The target is a phage tail protein from Pseudomonas, or possibly one domain of it. The site is an acidic surface of strands and loops, with tryptophans among its carboxylates and serines.

Target sequence: MDFIPPTLPQFPHHSTETVVVKLSALSDDLRLQVPDAQDTPANWEVYPILGPDPEQPEWQGVWEPTGVWNEALDDMLSLTGVELSVPRSALENYLNGSVELRYKFADESSLELSSEPLRLTIEA

The starting design is a minibinder of 67 residues with three helices: RRRFKRYYYEQLKRLKRAIRATSSARMKRIYRLLVIYYYDLMIAHGIPLSPQRRLRMYELQRRYGYR

Modelled complex:
């Protein structure tokens, strides 16, 4: 199953393939949403990456869980609305250029699967 | 059984973090073999593996198992 590109809540209405990111428009880090409804198991983690090769990312961010233990269910519960962050400083390396943004899932054994990219055009 | 289920979740989470923390391909392999070991223990304690975990167990054995 292909994982669809991330979306940027700070830049609504962007295409599924590309978006212009003005660094001056960011009050803090760039935020990206991992789209819901991709049937990922609750025991995976997810993190953002930058660069053209998802197997050799030029930058990678903080890992976030895709699920948490639920005491009432005595089982894992999948999270929705998972949001990841890319620091402004990581984007500055691509000023006046472009970079592919992806999220990557890692399963319980840290075997990994990558999303399709969202191409960011970085402007001042 | 419920106590074991949470115990296995915590152990697998710990292994996932250990794999992430090491740059050693050898240590990653050892930890991934331990994931297989915990899947076997889950089966032995009556906790069936989900289809996703069964497929992952097969992939881990294929990639990292001894020959």
């Amino acid at each position: 199953m292909d994982f669809i590109p991330p979306t940027l809540p700070q830049f609504p209405h962007h295409s599924t393939e590309t978006v212009v990111v003005k660094l001056s428009a960011l009050s803090d880090d760039l935020r990206l949403q991992v789209p819901d409804a991709q049937d990922t198991p609750a025991n995976w983690e997810v993190y953002p990456i930058l660069g053209p090769d998802p197997e050799q990312p030029e930058w990678q961010g903080v890992w976030e869980p895709t699920g948490v233990w639920n005491e009432a269910l005595d089982d894992m519960l999948s999270l929705t609305g998972v949001e990841l962050s890319v620091p402004r400083s990581a984007l500055e390396n691509y000023l006046n250029g472009s970079v592919e943004l992806r999220y990557k899932f890692a399963d319980e054994s840290s075997l990994e699967l990558s999303s399709e990219p969202l191409r960011l055009t970085i402007e001042a | 059984r419920r106590r074991f289920k949470r115990y296995y979740y915590e152990q697998l989470k710990r292994l996932k973090r250990a794999i992430r923390a090491t740059s050693s391909a050898r240590m990653k392999r050892i930890y991934r073999l331990l994931v297989i070991y915990y899947y076997d223990l889950m089966i032995a304690h009556g906790i069936p593996l989900s289809p996703q975990r069964r497929l992952r167990m097969y992939e881990l054995q294929r990639r990292y198992g001894y020959r």

All structures and outcomes here are computed, so experiments could show different effects on binding. Each trial mutates the template, meaning the best design so far. Residues belong to the binder unless marked as the target's.

Trial 1 makes L12E and K16M in helix 1. The starting design has no reliable placement on the target, so its residues have no assignable contacts. The predicted effect is negative. The variant is also unplaced, though adding an acid and removing a base plausibly suits an acidic surface poorly.

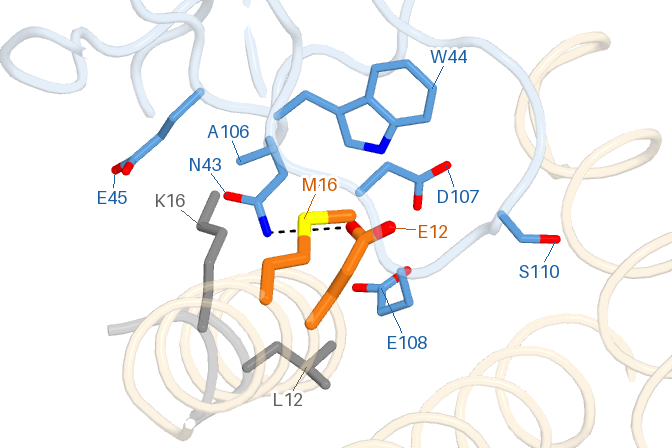
K16M and L12E near target N43, E45 and E108, with old side chains in gray, new ones in orange and target residues in blue. Each close-up shows one of several predicted models, with close polar atoms joined by dashes; the text goes by what most predictions agree on, which may be fewer bonds.

Trial 2 combines R2P in the N-terminal loop with R6A, Y9F and K16F in helix 1, all without known partners. It underperforms in silico. No clear binding mode emerges, and the loss of positive charge is only a possible cause.

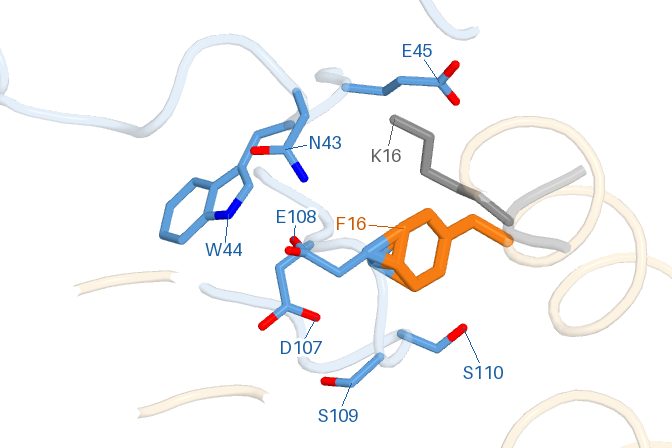
K16F beside target N43, E45 and E108.

Trial 3 changes helix 1 with Y9M and L12N, again with no contacts to go on. Predicted binding stays about level. The placement remains uncertain, and the template is kept.

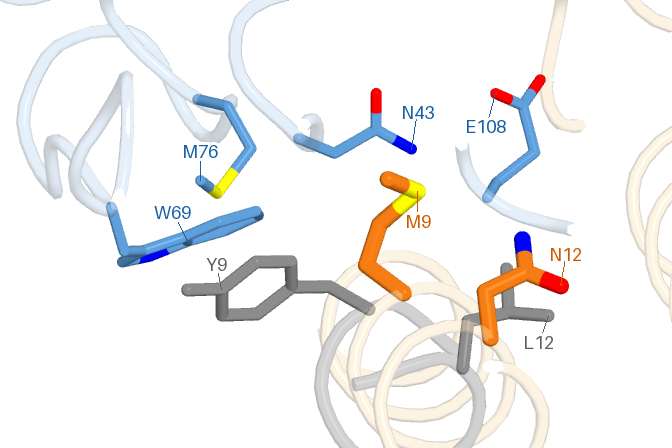
Y9M and L12N with target N43, W69, M76 and E108.

Trial 4 spans the unplaced binder: L12Y in helix 1, R32A in helix 2, and R53Y and L60H in helix 3. The set is predicted to weaken binding. No dependable contacts are available to explain why.

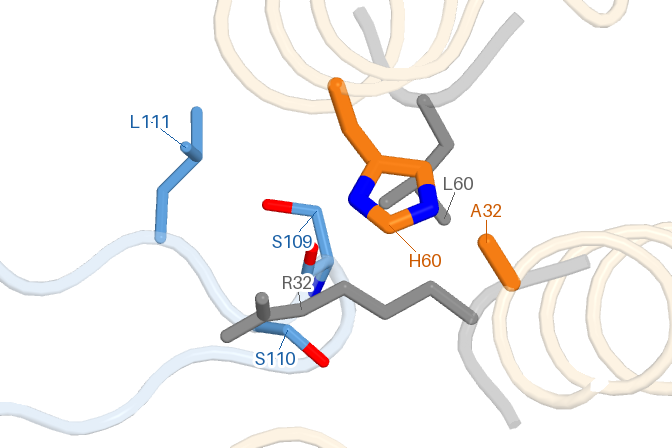
L60H and R32A near target S109, S110 and L111.

Trial 5 takes R53Y alone, at an arginine with no established partner. The predicted effect is neutral. The binder still does not settle, but the previous loss probably involved the other mutations.

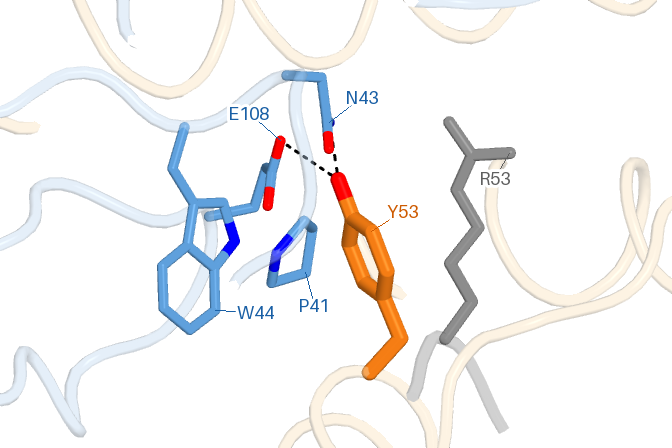
R53Y with target P41, N43, W44 and E108.

Trial 6 puts K5I, Y9R and L12K in helix 1 and L60A in helix 3, where contacts are still undefined. The modelled interaction gets weaker. Net positive charge rises here, so charge alone seems insufficient.

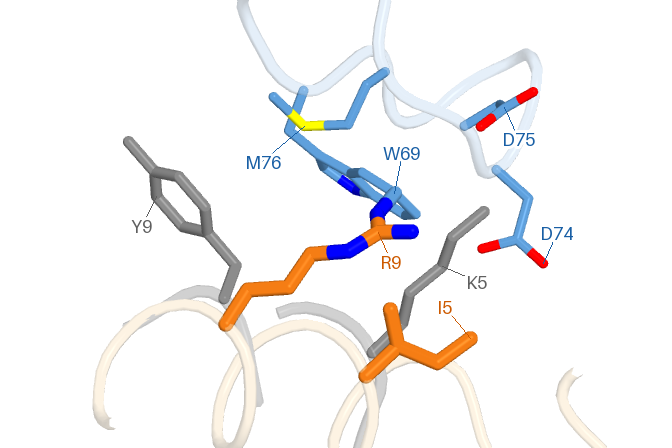
K5I and Y9R near target W69, D74, D75 and M76, with the old binder laid onto the new pose.

Trial 7 is R6V, swapping a long cation of unknown role in helix 1 for a small branched hydrophobe. It performs about as well as the template in silico, and docking stays ambiguous.

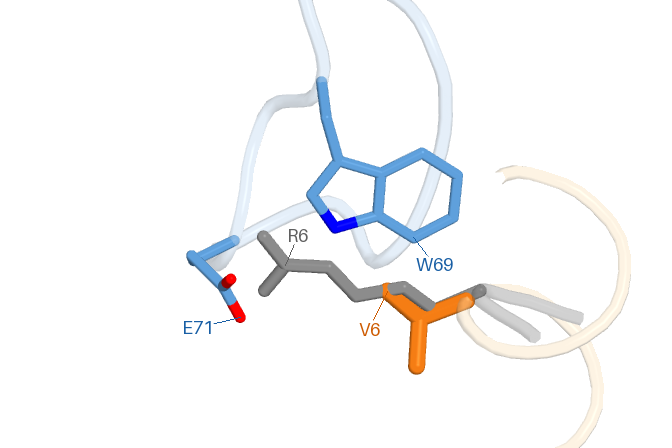
R6V beside target W69 and E71.

Trial 8 makes L41Q in helix 2, where the leucine has no identifiable partner. Predicted binding hardly moves. Q41 makes no lasting contact, which suggests a position outside the interface.

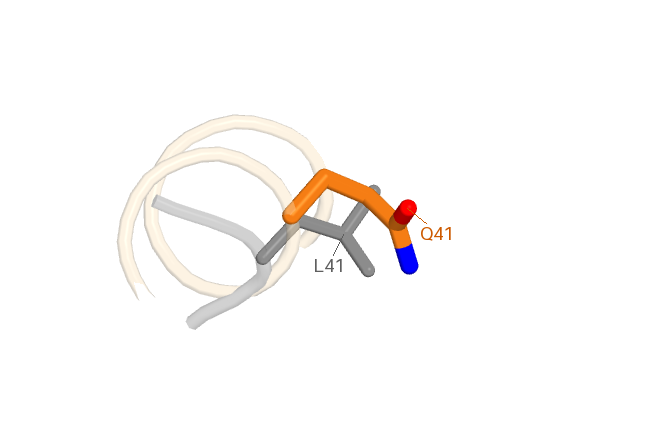
L41Q, with no target residue near enough to draw.

Trial 9 pairs L12E in helix 1 with R56Q in helix 3, both lacking defined contacts. The predicted effect is negative, and the variant is unplaced. Both trials containing L12E lose ground, though neither isolates it.

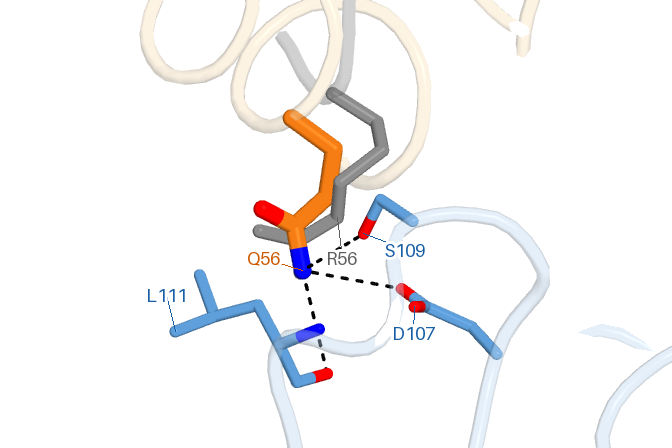
R56Q near target D107, S109 and L111.

Trial 10 is K16R, which keeps the charge of a helix 1 lysine with no assigned contacts. It outperforms the template in silico. The binder now has a defined placement, with R16 forming a salt bridge to target E45, hydrogen bonding to the backbone of target N43, and lying against target E45 and E108. Arginine's broad guanidinium can probably serve a carboxylate and a backbone carbonyl together better than lysine's amine can. K16R enters the template.

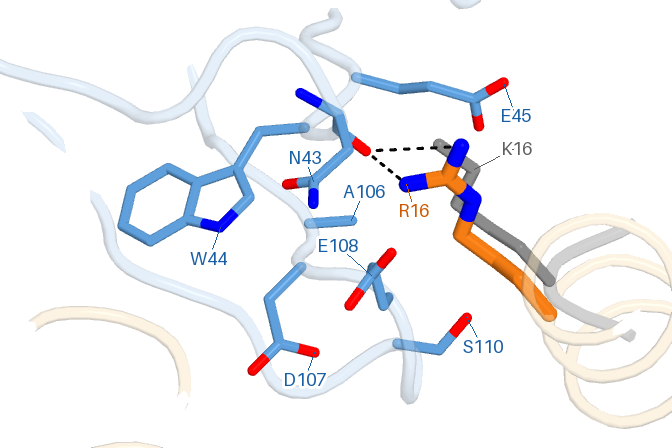
K16R among target N43, E45 and E108.

Trial 11 makes Q52F in helix 3, where the glutamine rests on target P41. The modelled interaction gets weaker. The placement becomes unreliable, perhaps because a bulky ring with no hydrogen-bonding group fits this spot poorly.

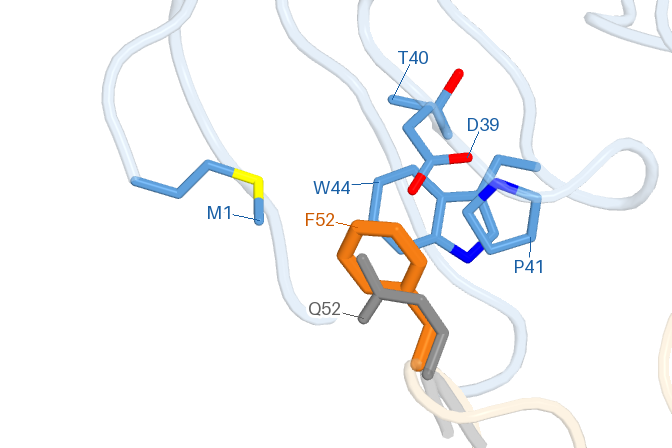
Q52F near target T40, P41 and W44.

Trial 12 reverses charges with R2E and R16E. R2 lies against target D74, and R16 engages target N43, E45 and E108. The pair is predicted to weaken binding greatly. The defined pose disappears, likely because both glutamates would face target carboxylates, although their shares cannot be separated.

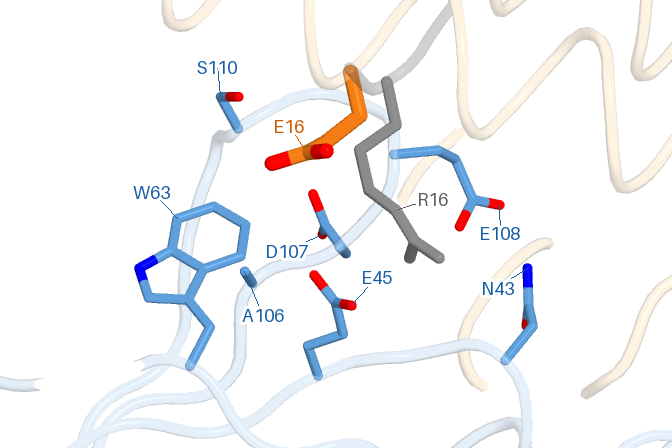
R16E with target N43, E45 and E108.

Trial 13 combines R6E and Y64R. R6 leans on target W69 and pairs with target E71, while Y64 in helix 3 touches target L111. The variant underperforms in silico and has no trustworthy placement. Repulsion from target E71, or a charge replacing a ring beside the leucine, could be responsible.

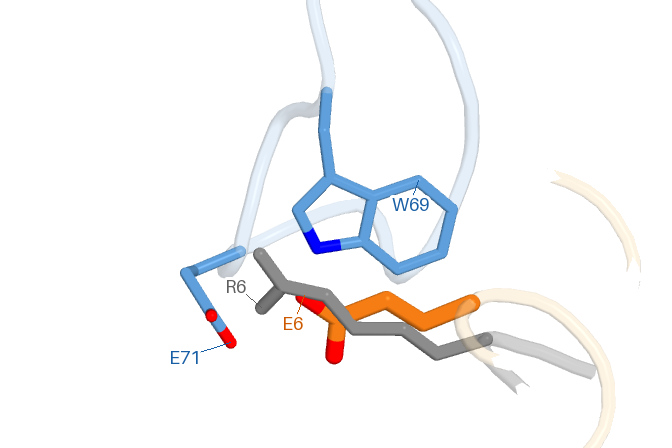
R6E beside target W69 and E71.

Trial 14 makes R20M in helix 1 and V35S in helix 2, whose original side chains rest on target W63 and S109, respectively. The predicted effect is negative. Docking turns uncertain, possibly because methionine cannot offer the tryptophan a cation, or because serine fills less space than valine.

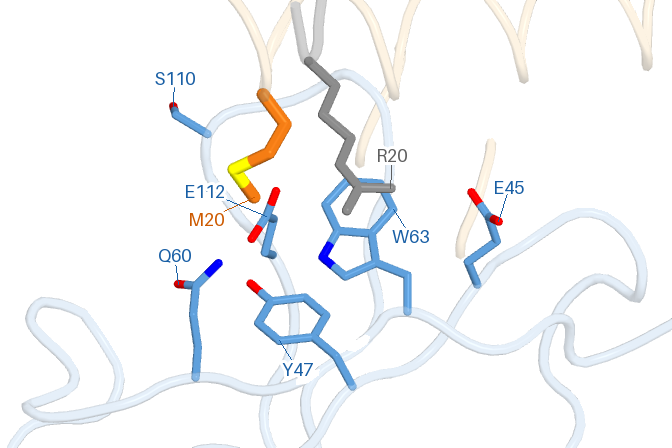
R20M near target E45, W63 and S110.

Trial 15 introduces R6Q and R67Q. R6 contacts target W69 and E71, and the C-terminal R67 has no persistent partner. The modelled interaction is essentially unchanged. Q6 stays against target W69, Q67 remains free, and R3 takes over the salt bridge to target E71, which may compensate. Neither mutation is kept at this point.

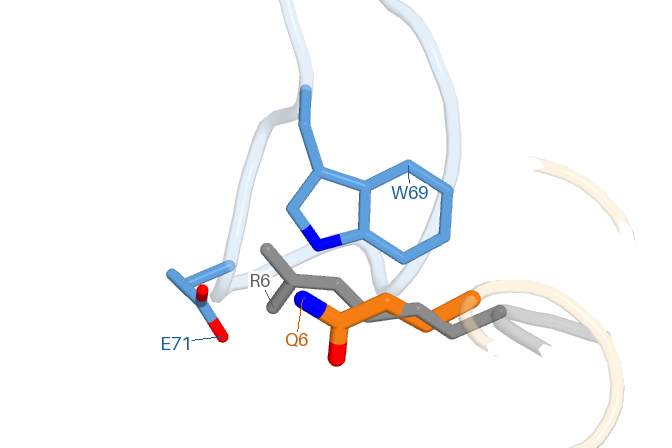
R6Q with target W69 and E71.

Trial 16 makes K5Y, L12H, R20I and V35Q. K5 forms a salt bridge with target D75, while L12, R20 and V35 lie against target E108, W63 and S109, in that order. The modelled interaction gets much weaker. No reliable placement survives, plausibly because contacts along much of the interface are disturbed at once.

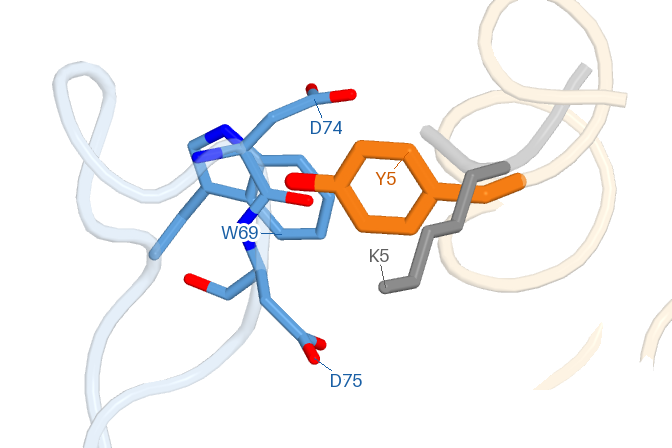
K5Y near target W69, D74 and D75, with the variant laid onto the earlier design's pose.

Trial 17 combines R1Q, R6Q, Q52D and R56I. The N-terminal R1 has no steady partner, R6 contacts target W69 and E71, and Q52 touches target P41. R56 pairs with target D107 and rests on target L111. The predicted effect is strongly positive.

Q1 stays free and Q6 remains on target W69. D52 keeps target P41 and adds a hydrogen bond to target N43, I56 nestles against target D107 and E108, and Y9 gains a hydrogen bond to target D75. Shorter side chains may let helix 3 sit more snugly, outweighing the lost salt bridges, but no single mutation can be credited. All four enter the template.

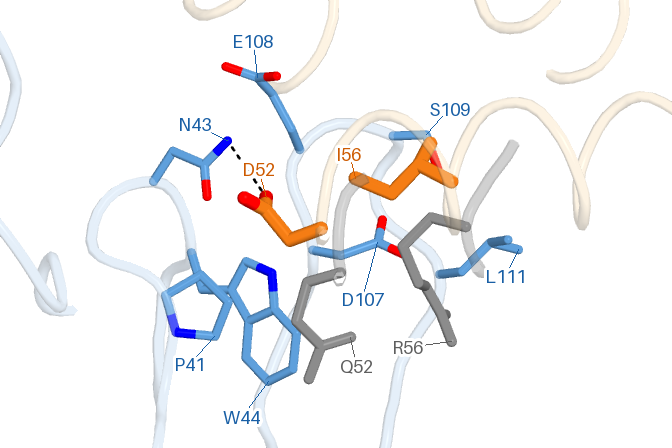
R56I and Q52D with target P41, N43, D107 and E108.

Trial 18 makes R3S in the N-terminal loop and R53Q in helix 3. In this template R3 has no stable contact, and R53 forms a salt bridge with target E108. The pair is predicted to strengthen binding. S3 hydrogen bonds to target D74, and Q53 to target E108. D52 now touches and hydrogen bonds to target W44, while Y9 loses its bond to target D75. Compact, neutral donors may fit these acids better than long arginines do. Both mutations are kept.

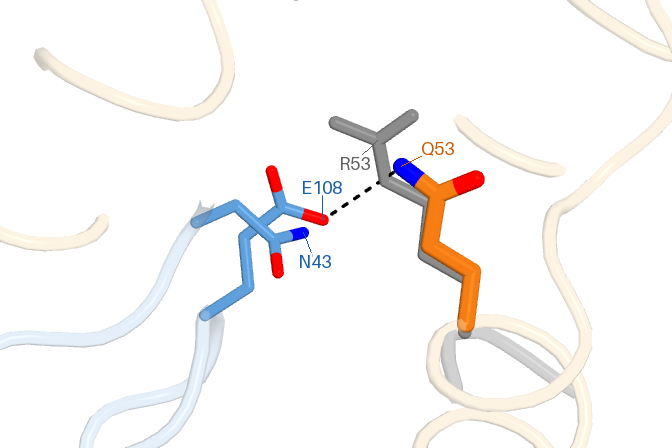
R53Q beside target N43 and E108.

This last variant is the best overall, carrying R1Q, R3S, R6Q, K16R, Q52D, R53Q and R56I. It far outperforms the starting design in silico, and its interface is predicted with confidence.

Final sequence: QRSFKQYYYEQLKRLRRAIRATSSARMKRIYRLLVIYYYDLMIAHGIPLSPDQRLIMYELQRRYGYR

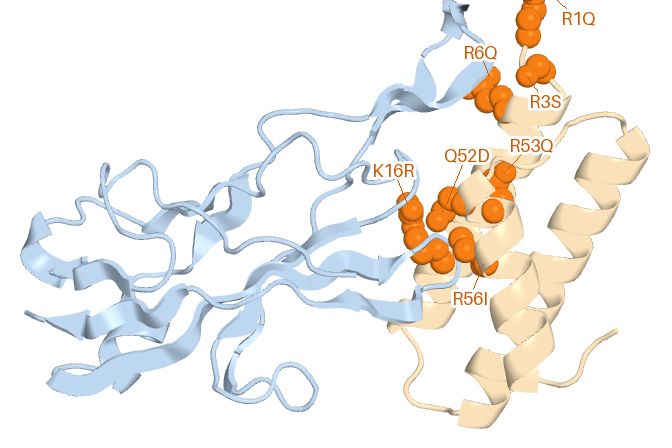
The final complex, with the target in pale blue, the binder in pale orange and side chains that differ from the start as orange spheres.

For this target, the predictions favor well-placed cations along helix 1. The clearest case is arginine at 16, reaching target E45 and the backbone of target N43. R20 also pairs with target E45 while resting on target W63, and K5 pairs with target D75. Nearby, target W69 takes the side chains of K5, Q6 and Y9, and neutral donors at 3 and 6 meet target D74 and E71.

Around the target stretch from D107 to L111, the preferred design mixes aliphatic packing from L12, I19, I56 and L60 with hydrogen bonds. These run from Y39 and Q53 to target E108, and from R32 to the backbone of target S109 and S110. Position 52 appears to suit a short polar side chain such as aspartate beside target P41 and W44. Most of these preferences come from grouped mutations or from final contacts alone.

The predictions argue against phenylalanine at 52 and, less directly, against glutamate at 2, 6, 12 or 16 and against replacing R20 and V35 together. They also discourage treating every target acid as a call for arginine, since the best design gives up salt bridges at 6, 53 and 56 for neutral hydrogen bonds and packing.